Residue swaps in an antibody Fv against a bacterial DUF1508 protein

The target is a bacterial DUF1508 domain-containing protein. Its site combines strands and loops, with hydrophobic side chains lying among polar and charged ones.

Target sequence: MAKFVISRSTNAQYYFTFHGDNGERMLLSEMYVTKQSAINGAGAAKAASPYDKNYSRLTASNNQPYFLLKAENGQVLGVSETYSSTYARDTAIDTMKRTAPSASIVDNT

Starting Fv: VH: EVQLVESGGVVVQPGGSLRLSCAASGFTYLILYSSWVRQAPGKGLEWVSLIRFLGGTTYYADSVKGRFTISRDNSKNSLYLQMSSLRAEDTALYYCASETLSSSDYGDPPDVVWGKGTTVTVSS VL: DIQMTQSPSSLSASVGDRVTITCQASQVIDTALNWYQQKPGKAPKLLIYDASKLQTGVPSRFSGSGSGTDFTFTISSLQPEDIATYYCQQVYSYPYTFGPGTKVDIK

Structure prediction before any mutation:
Amino acid sequence: MAKFVISRSTNAQYYFTFHGDNGERMLLSEMYVTKQSAINGAGAAKAASPYDKNYSRLTASNNQPYFLLKAENGQVLGVSETYSSTYARDTAIDTMKRTAPSASIVDNT
Amino acid sequence: EVQLVESGGVVVQPGGSLRLSCAASGFTYLILYSSWVRQAPGKGLEWVSLIRFLGGTTYYADSVKGRFTISRDNSKNSLYLQMSSLRAEDTALYYCASETLSSSDYGDPPDVVWGKGTTVTVSS
Amino acid sequence: DIQMTQSPSSLSASVGDRVTITCQASQVIDTALNWYQQKPGKAPKLLIYDASKLQTGVPSRFSGSGSGTDFTFTISSLQPEDIATYYCQQVYSYPYTFGPGTKVDIK
Repeated sequence: MAKFVISRSTNAQYYFTFHGDNGERMLLSEMYVTKQSAINGAGAAKAASPYDKNYSRLTASNNQPYFLLKAENGQVLGVSETYSSTYARDTAIDTMKRTAPSASIVDNT
Repeated sequence: EVQLVESGGVVVQPGGSLRLSCAASGFTYLILYSSWVRQAPGKGLEWVSLIRFLGGTTYYADSVKGRFTISRDNSKNSLYLQMSSLRAEDTALYYCASETLSSSDYGDPPDVVWGKGTTVTVSS
Repeated sequence: DIQMTQSPSSLSASVGDRVTITCQASQVIDTALNWYQQKPGKAPKLLIYDASKLQTGVPSRFSGSGSGTDFTFTISSLQPEDIATYYCQQVYSYPYTFGPGTKVDIK
């Protein structure tokens, strides 16, 4: 099942990740000081996720594609892992647009 | 396996400037934070600076604030520490460290990876 | 800034002994405390985070406890490879601060 997962870092802060139906991690958030802020951030990512305009398609220094998900106000909500091709990255974006809007938010802290 | 390699440590005169680099190799995993931690000869550990991967927010120890700048070049997968107005008390082994997500499984805790350090000596 | 103290500054113990190190923060830090091991000539290694959580791959003889201002690190049965300096670090607020370290030797 696709889900947003709230987790705690080793420096006592919070972050979320988005996982597709097969458990693959597709998005890593920023760090948040409180759990509620991380939950709110996951909600914002969920709300932004259906809309292609909120995805920025980029290339890392090793020539591998990746993407950012942004809120409507342009704030970066999360970053993807790098992919082997633009096809793989764009497929991951399409999967996220389809599955993230209805995904649950799970507290793994 | 993620590895971090620091470079740029040399002998420099008081008041001088120096840029340290930390290159990450061999990974596609995401980084939560990157940090510099230093250790003066025969002394304990001192946290120096941290940068968040997203947003680029930076933090500094009081002893280096205004003199050191941490930055990250995502195009080179590299972390930097720009040091200026160097003092004798800045003499130390400088480690970089990063907290990474090493597995796609959300059940695994984050890893903290350390480099082996690069030595900065501030001496006349 | 949050000051960290450690006790003792050094100790010697026999293989198999229980070793206890304490760490105290100058103000409440909840459970935002890490323990690191640094062997001579090596980079530090995170052993315990969030006061009591064992990092992956760390032997179960290491443990941590405490919250608020008083924290304890324990090696239940000291092994020769545990010769190191151990540091606590608060990660509650910037600037993060380390304790002064505790050197552990074998008799």

HC and LC mark the binder's heavy and light chains, each numbered sequentially; residues without either label belong to the target. All structures and effects described here come from computation, not experiment. Each design is compared with the template, the best design so far, which is initially the starting Fv.

(1) HC L32W replaces a CDR-H1 leucine that rests against target Tyr15, Leu28 and Met31. The swap is predicted to destabilize the complex greatly. No reliable binding arrangement emerges, possibly because the indole is too bulky for this spot.

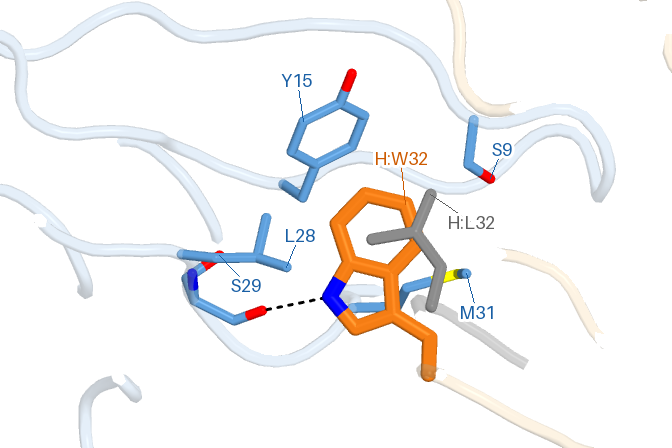
HC L32W beside target Tyr15, Leu28 and Met31, with the old side chain gray, the new one orange and target residues blue. Throughout, dashed lines are the polar contacts of just the one model drawn; the discussion ignores those that don't recur across predictions.

(2) HC L32P alters the same leucine, while HC S103Q replaces a CDR-H3 serine that grazes target Arg25. The design ranks far worse and cannot be placed with confidence. Proline may distort CDR-H1, though either swap could be responsible.

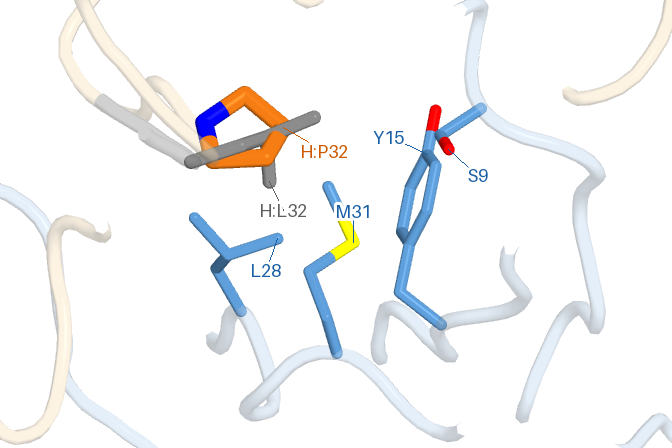
HC L32P with target Ser9, Tyr15, Leu28 and Met31.

(3) HC L30I changes a CDR-H1 contact with target Leu28 and Glu81, and HC P110G removes a CDR-H3 ring lying against Thr10. The predicted effect is negative, and the binding mode is uncertain. Isoleucine's branching may fit poorly, or glycine may loosen the loop.

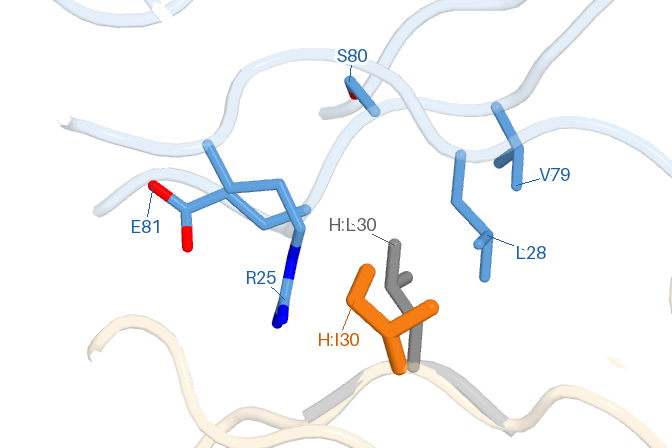
HC L30I near target Arg25, Leu28 and Glu81.

(4) HC E99D and HC Y106D both fall in CDR-H3. The glutamate contacts target Ser9 and hydrogen-bonds to Thr10's backbone and side chain; the tyrosine bonds to Lys3 and touches His19. The pair is expected to hurt badly. No dependable model results, but the shorter HC Asp99 might fail to reach Thr10.

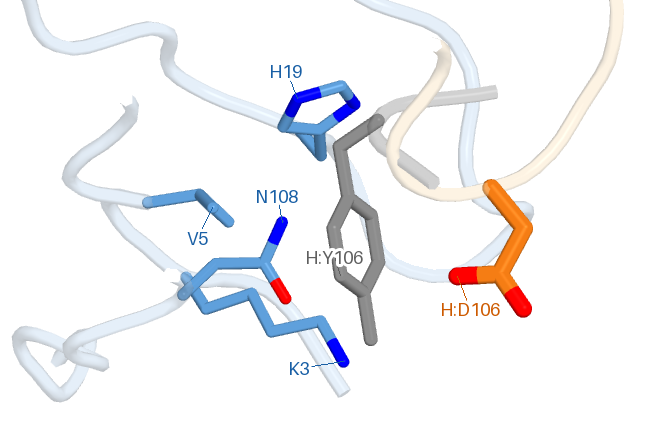
HC Y106D, overlaid on the template's pose, with target Lys3 and His19.

(5) HC L30F replaces the leucine against target Leu28 and Glu81, and HC V112Y a CDR-H3 valine against Thr10. This design ranks better and becomes the template. HC Phe30 keeps the leucine's partners and adds Arg25 and Ser80, whereas HC Tyr112 only skims Thr10. Framework HC Ser75 also meets target Ser61. The broad phenyl ring plausibly covers its patch more fully, although the swaps are not separated here.

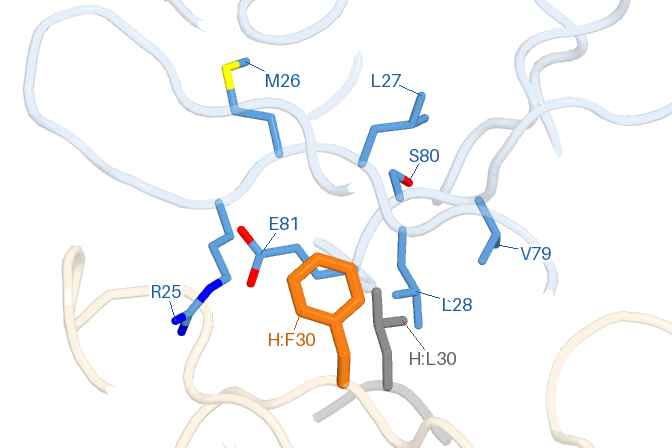
HC L30F among target Arg25, Leu28, Ser80 and Glu81.

(6) HC R52L removes a CDR-H2 arginine that, in this template, touches target Met31 and hydrogen-bonds to its backbone. HC S104W replaces a CDR-H3 serine with no persistent contact. Together they are predicted to boost binding, and both are kept. HC Leu52 lies against Met31, HC Trp104 brushes Glu24, and LC Tyr96 shifts its hydrogen bond to target Asn11's backbone. A nonpolar neighbor may suit the methionine, but neither swap can be credited alone.

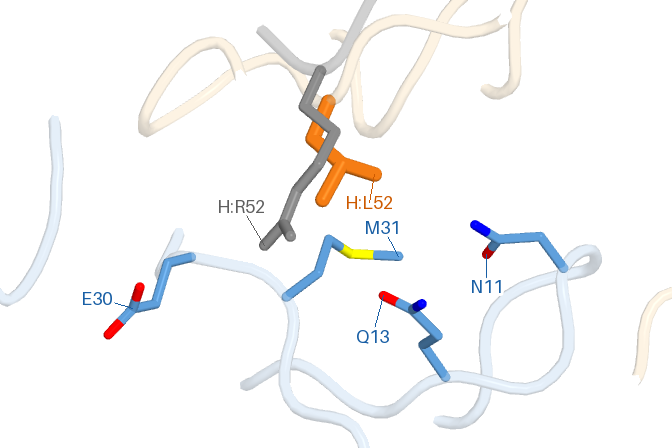
HC R52L beside target Glu30 and Met31.

(7) HC F30L restores leucine in place of the ring spanning target Arg25, Leu28, Ser80 and Glu81. The reversal is predicted to diminish binding, so phenylalanine stays. Leucine reaches only Leu28, and HC Ser103 loses its backbone bond to Arg25. This isolated swap suggests that the ring's wider coverage matters.

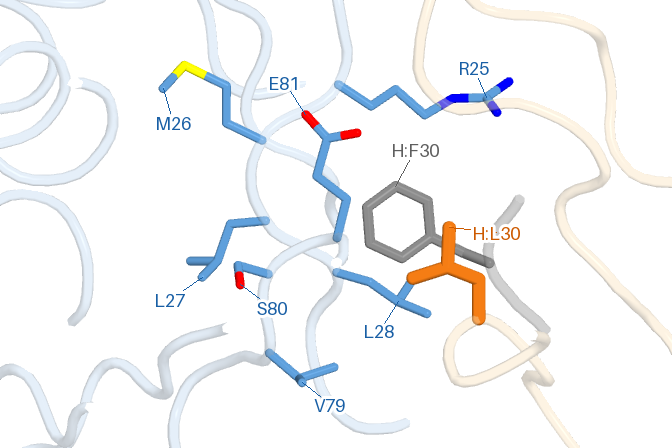
HC F30L with target Arg25, Leu28, Ser80 and Glu81.

(8) HC G55S adds a side chain at a CDR-H2 position that makes no lasting target contact. It is predicted to stabilize the complex and joins the template. The serine likewise stays clear of the target, though HC Leu32 regains a contact with Leu28 lost in design 6. The effect may be indirect, through loop shape.

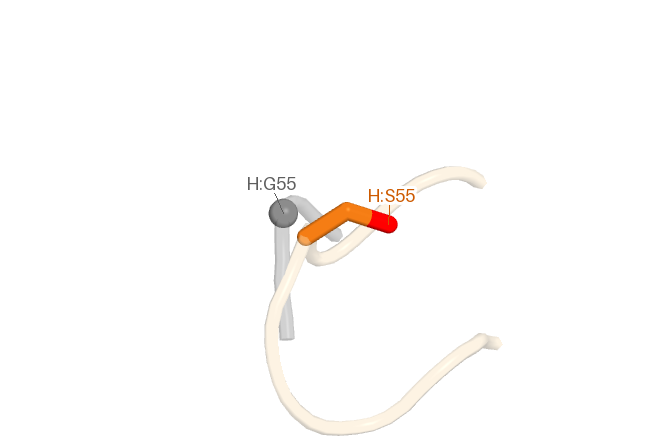
HC G55S, with no target residue near enough to draw.

(9) HC F53L changes a CDR-H2 ring that grazes target Val79, and LC Y49L a framework tyrosine seated against Thr10. The predicted effect is strongly negative. HC Leu53 only brushes Leu28 and Val79, and LC Leu49 scarcely reaches Thr10. A looser enclosure of Thr10 is one possible cause; lost support for CDR-H2 is another.

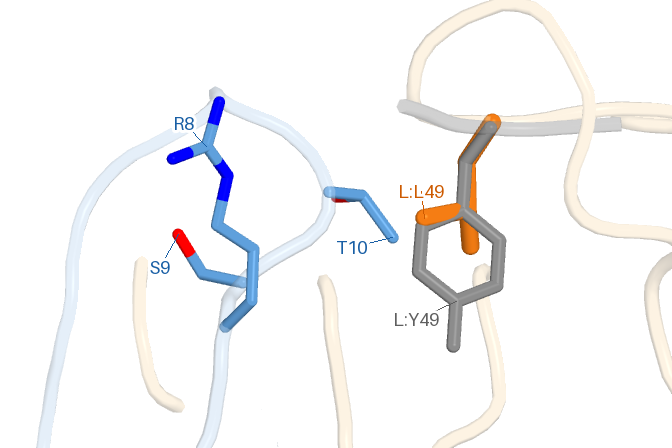
LC Y49L beside target Arg8, Ser9 and Thr10.

(10) HC S102D replaces a CDR-H3 serine whose backbone hydrogen-bonds to target Arg25. The ranking is essentially unchanged, and the template stands. Aspartate keeps that bond without forming a salt bridge, while HC Leu32 slips off Leu28. A main-chain contact probably depends little on the side chain.

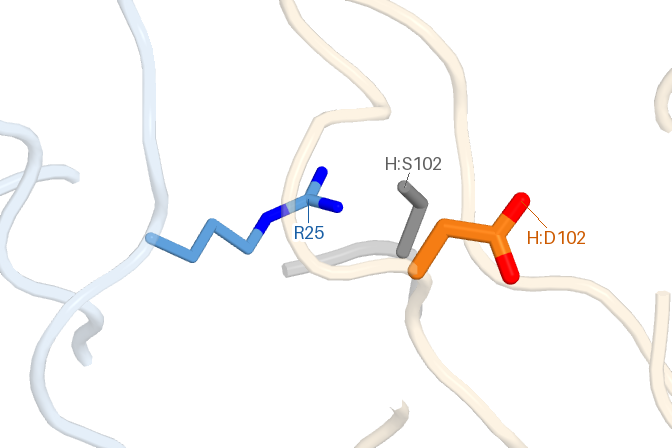
HC S102D next to target Arg25.

(11) HC F30I removes the ring lying across target Arg25, Leu27, Leu28, Ser80 and Glu81. HC Y33N shortens a CDR-H1 residue that hydrogen-bonds to Thr10 and leans on Asn11. The design ranks far worse, with no trustworthy placement. Losing both aromatics probably strips CDR-H1 of much of its packing surface.

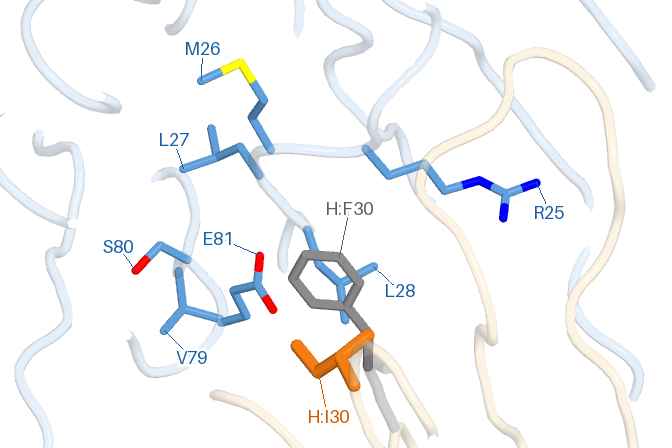
HC F30I, overlaid on the template's pose, with target Arg25, Leu28 and Glu81.

(12) HC L54R puts a charge where a CDR-H2 leucine meets target Glu30, Val76, Gly78 and Val79, and HC Y112L alters a marginal contact with Thr10. The combination is expected to hurt. Arginine retains Glu30 and Val79 but forms no salt bridge, and HC Leu112 remains peripheral. The largely nonpolar patch seems to prefer leucine.

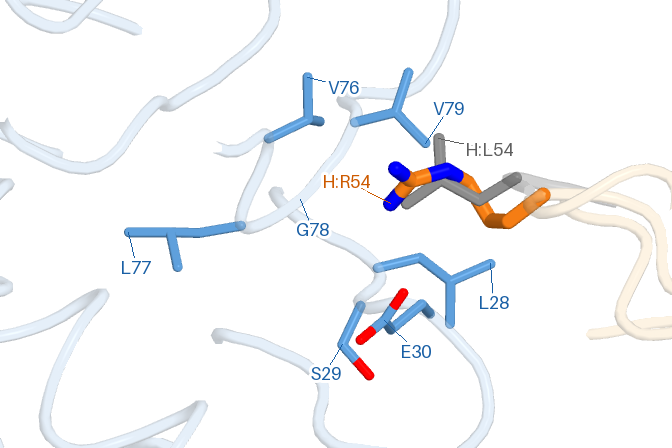
HC L54R with target Glu30, Val76, Gly78 and Val79.

(13) HC L32P again replaces the leucine on target Tyr15, Leu28 and Met31, now alongside HC S102A at the backbone contact with Arg25. Binding is predicted to diminish. Proline holds only Met31, and HC Ser103 loses a hydrogen bond to Glu81. Since alanine preserves the Arg25 bond, proline is the likelier cause.

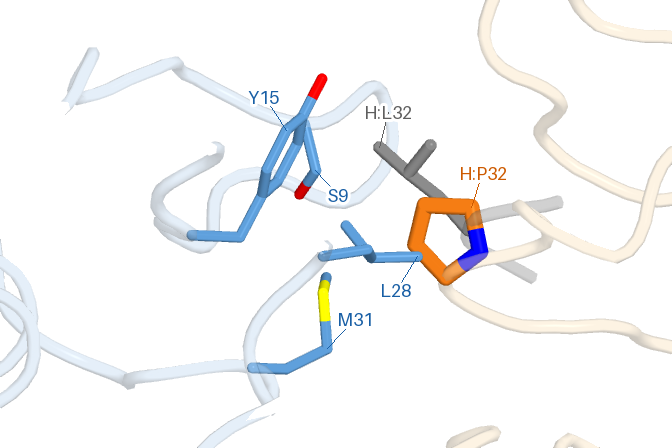
HC L32P near target Tyr15, Leu28 and Met31.

(14) HC L32D brings an acid to that same patch, while HC L50V trims a CDR-H2 leucine that skims target Asn11. These swaps are predicted to destabilize the complex severely. Aspartate touches only Met31, valine makes no regular contact, and HC Phe30 loses Arg25, Leu28 and Ser80. A charge in hydrophobic surroundings may displace CDR-H1.

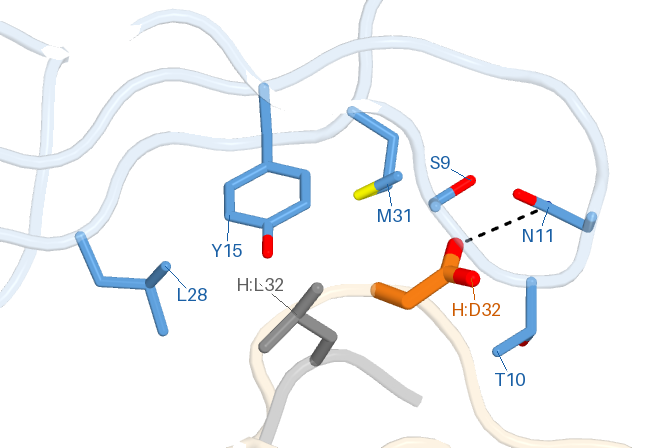
HC L32D among target Tyr15, Leu28 and Met31.

(15) HC L50Q changes the leucine bordering target Asn11, and HC L101N a CDR-H3 leucine pressed against Tyr15 and Arg25. The result ranks far worse. Glutamine hydrogen-bonds to Asn11, and asparagine to Tyr15 and Arg25, but packing on Tyr15 disappears, as do the backbone bonds from HC Ser102 and HC Ser103 to Arg25. The new bonds apparently cannot repay these losses and the cost of shedding water.

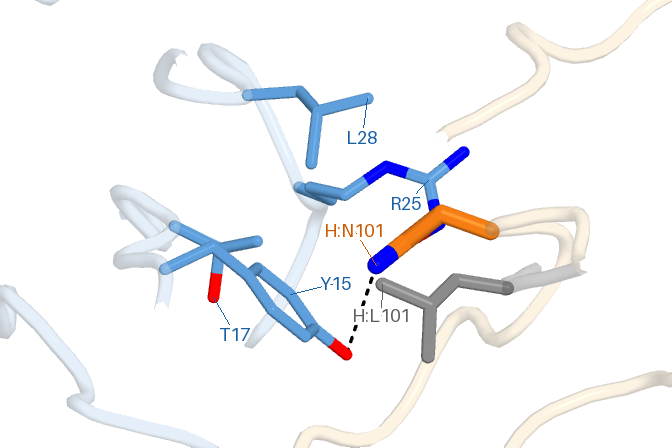
HC L101N with target Tyr15, Thr17, Arg25 and Leu28.

(16) HC D108S removes the charge from a CDR-H3 residue whose backbone bonds to target Arg25. The predicted effect is about neutral, and the swap is not retained. The bond persists, and the HC Asp105 backbone also engages Arg25, suggesting that the carboxylate at HC position 108 is dispensable.

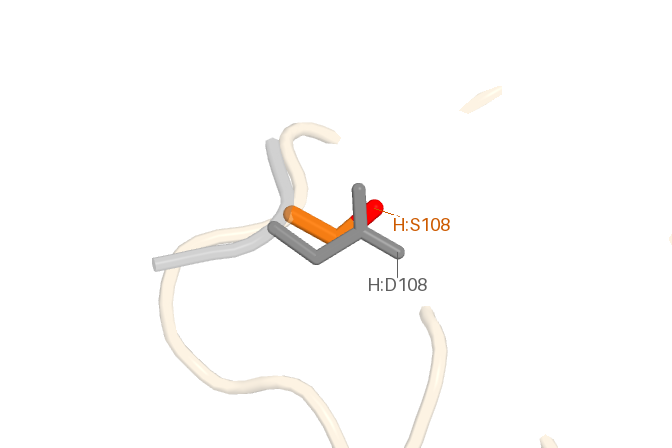
HC D108S, with no target residue close enough to show.

Design 8 is the best overall, carrying HC L30F, R52L, G55S, S104W and V112Y. It ranks far better than the starting Fv, and its interface is predicted with confidence.

Final Fv: VH: EVQLVESGGVVVQPGGSLRLSCAASGFTYFILYSSWVRQAPGKGLEWVSLILFLSGTTYYADSVKGRFTISRDNSKNSLYLQMSSLRAEDTALYYCASETLSSWDYGDPPDYVWGKGTTVTVSS VL: DIQMTQSPSSLSASVGDRVTITCQASQVIDTALNWYQQKPGKAPKLLIYDASKLQTGVPSRFSGSGSGTDFTFTISSLQPEDIATYYCQQVYSYPYTFGPGTKVDIK

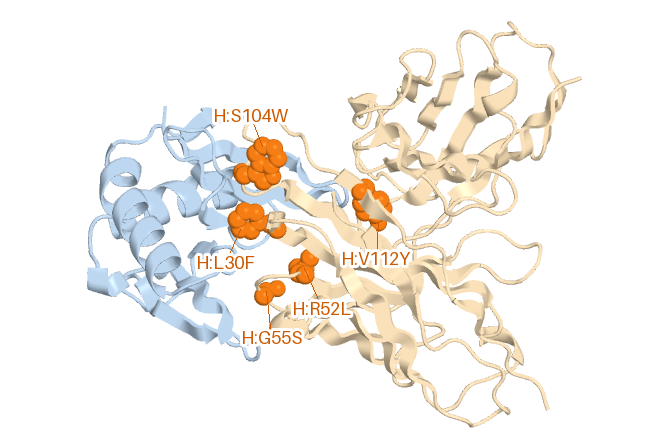
The whole final complex, with the target pale blue, the binder pale orange and side chains that differ from the start as orange spheres.

The predictions favor well-fitted hydrophobic side chains around target Leu28: phenylalanine at HC 30, reaching to Arg25 and Glu81, and leucine at HC 32, against Tyr15 and Met31. Paired swaps also point to leucines at HC 52 on Met31, HC 54 on Val76 and Val79, and HC 101 on Tyr15. Around target Thr10 and Asn11, the favored designs retain hydrogen bonds from HC Glu99 and HC Tyr33 and the ring of LC Tyr49, though none is tested alone. Target Arg25 is held by the CDR-H3 backbone, where HC 102 and 108 accept either serine or aspartate. Just outside the interface, serine is preferred to glycine at HC 55.

The predictions disfavor smaller aliphatic residues at HC 30 and designs with tryptophan, proline or aspartate at HC 32. They also argue against trading interface leucines for polar or charged residues, even where new hydrogen bonds form.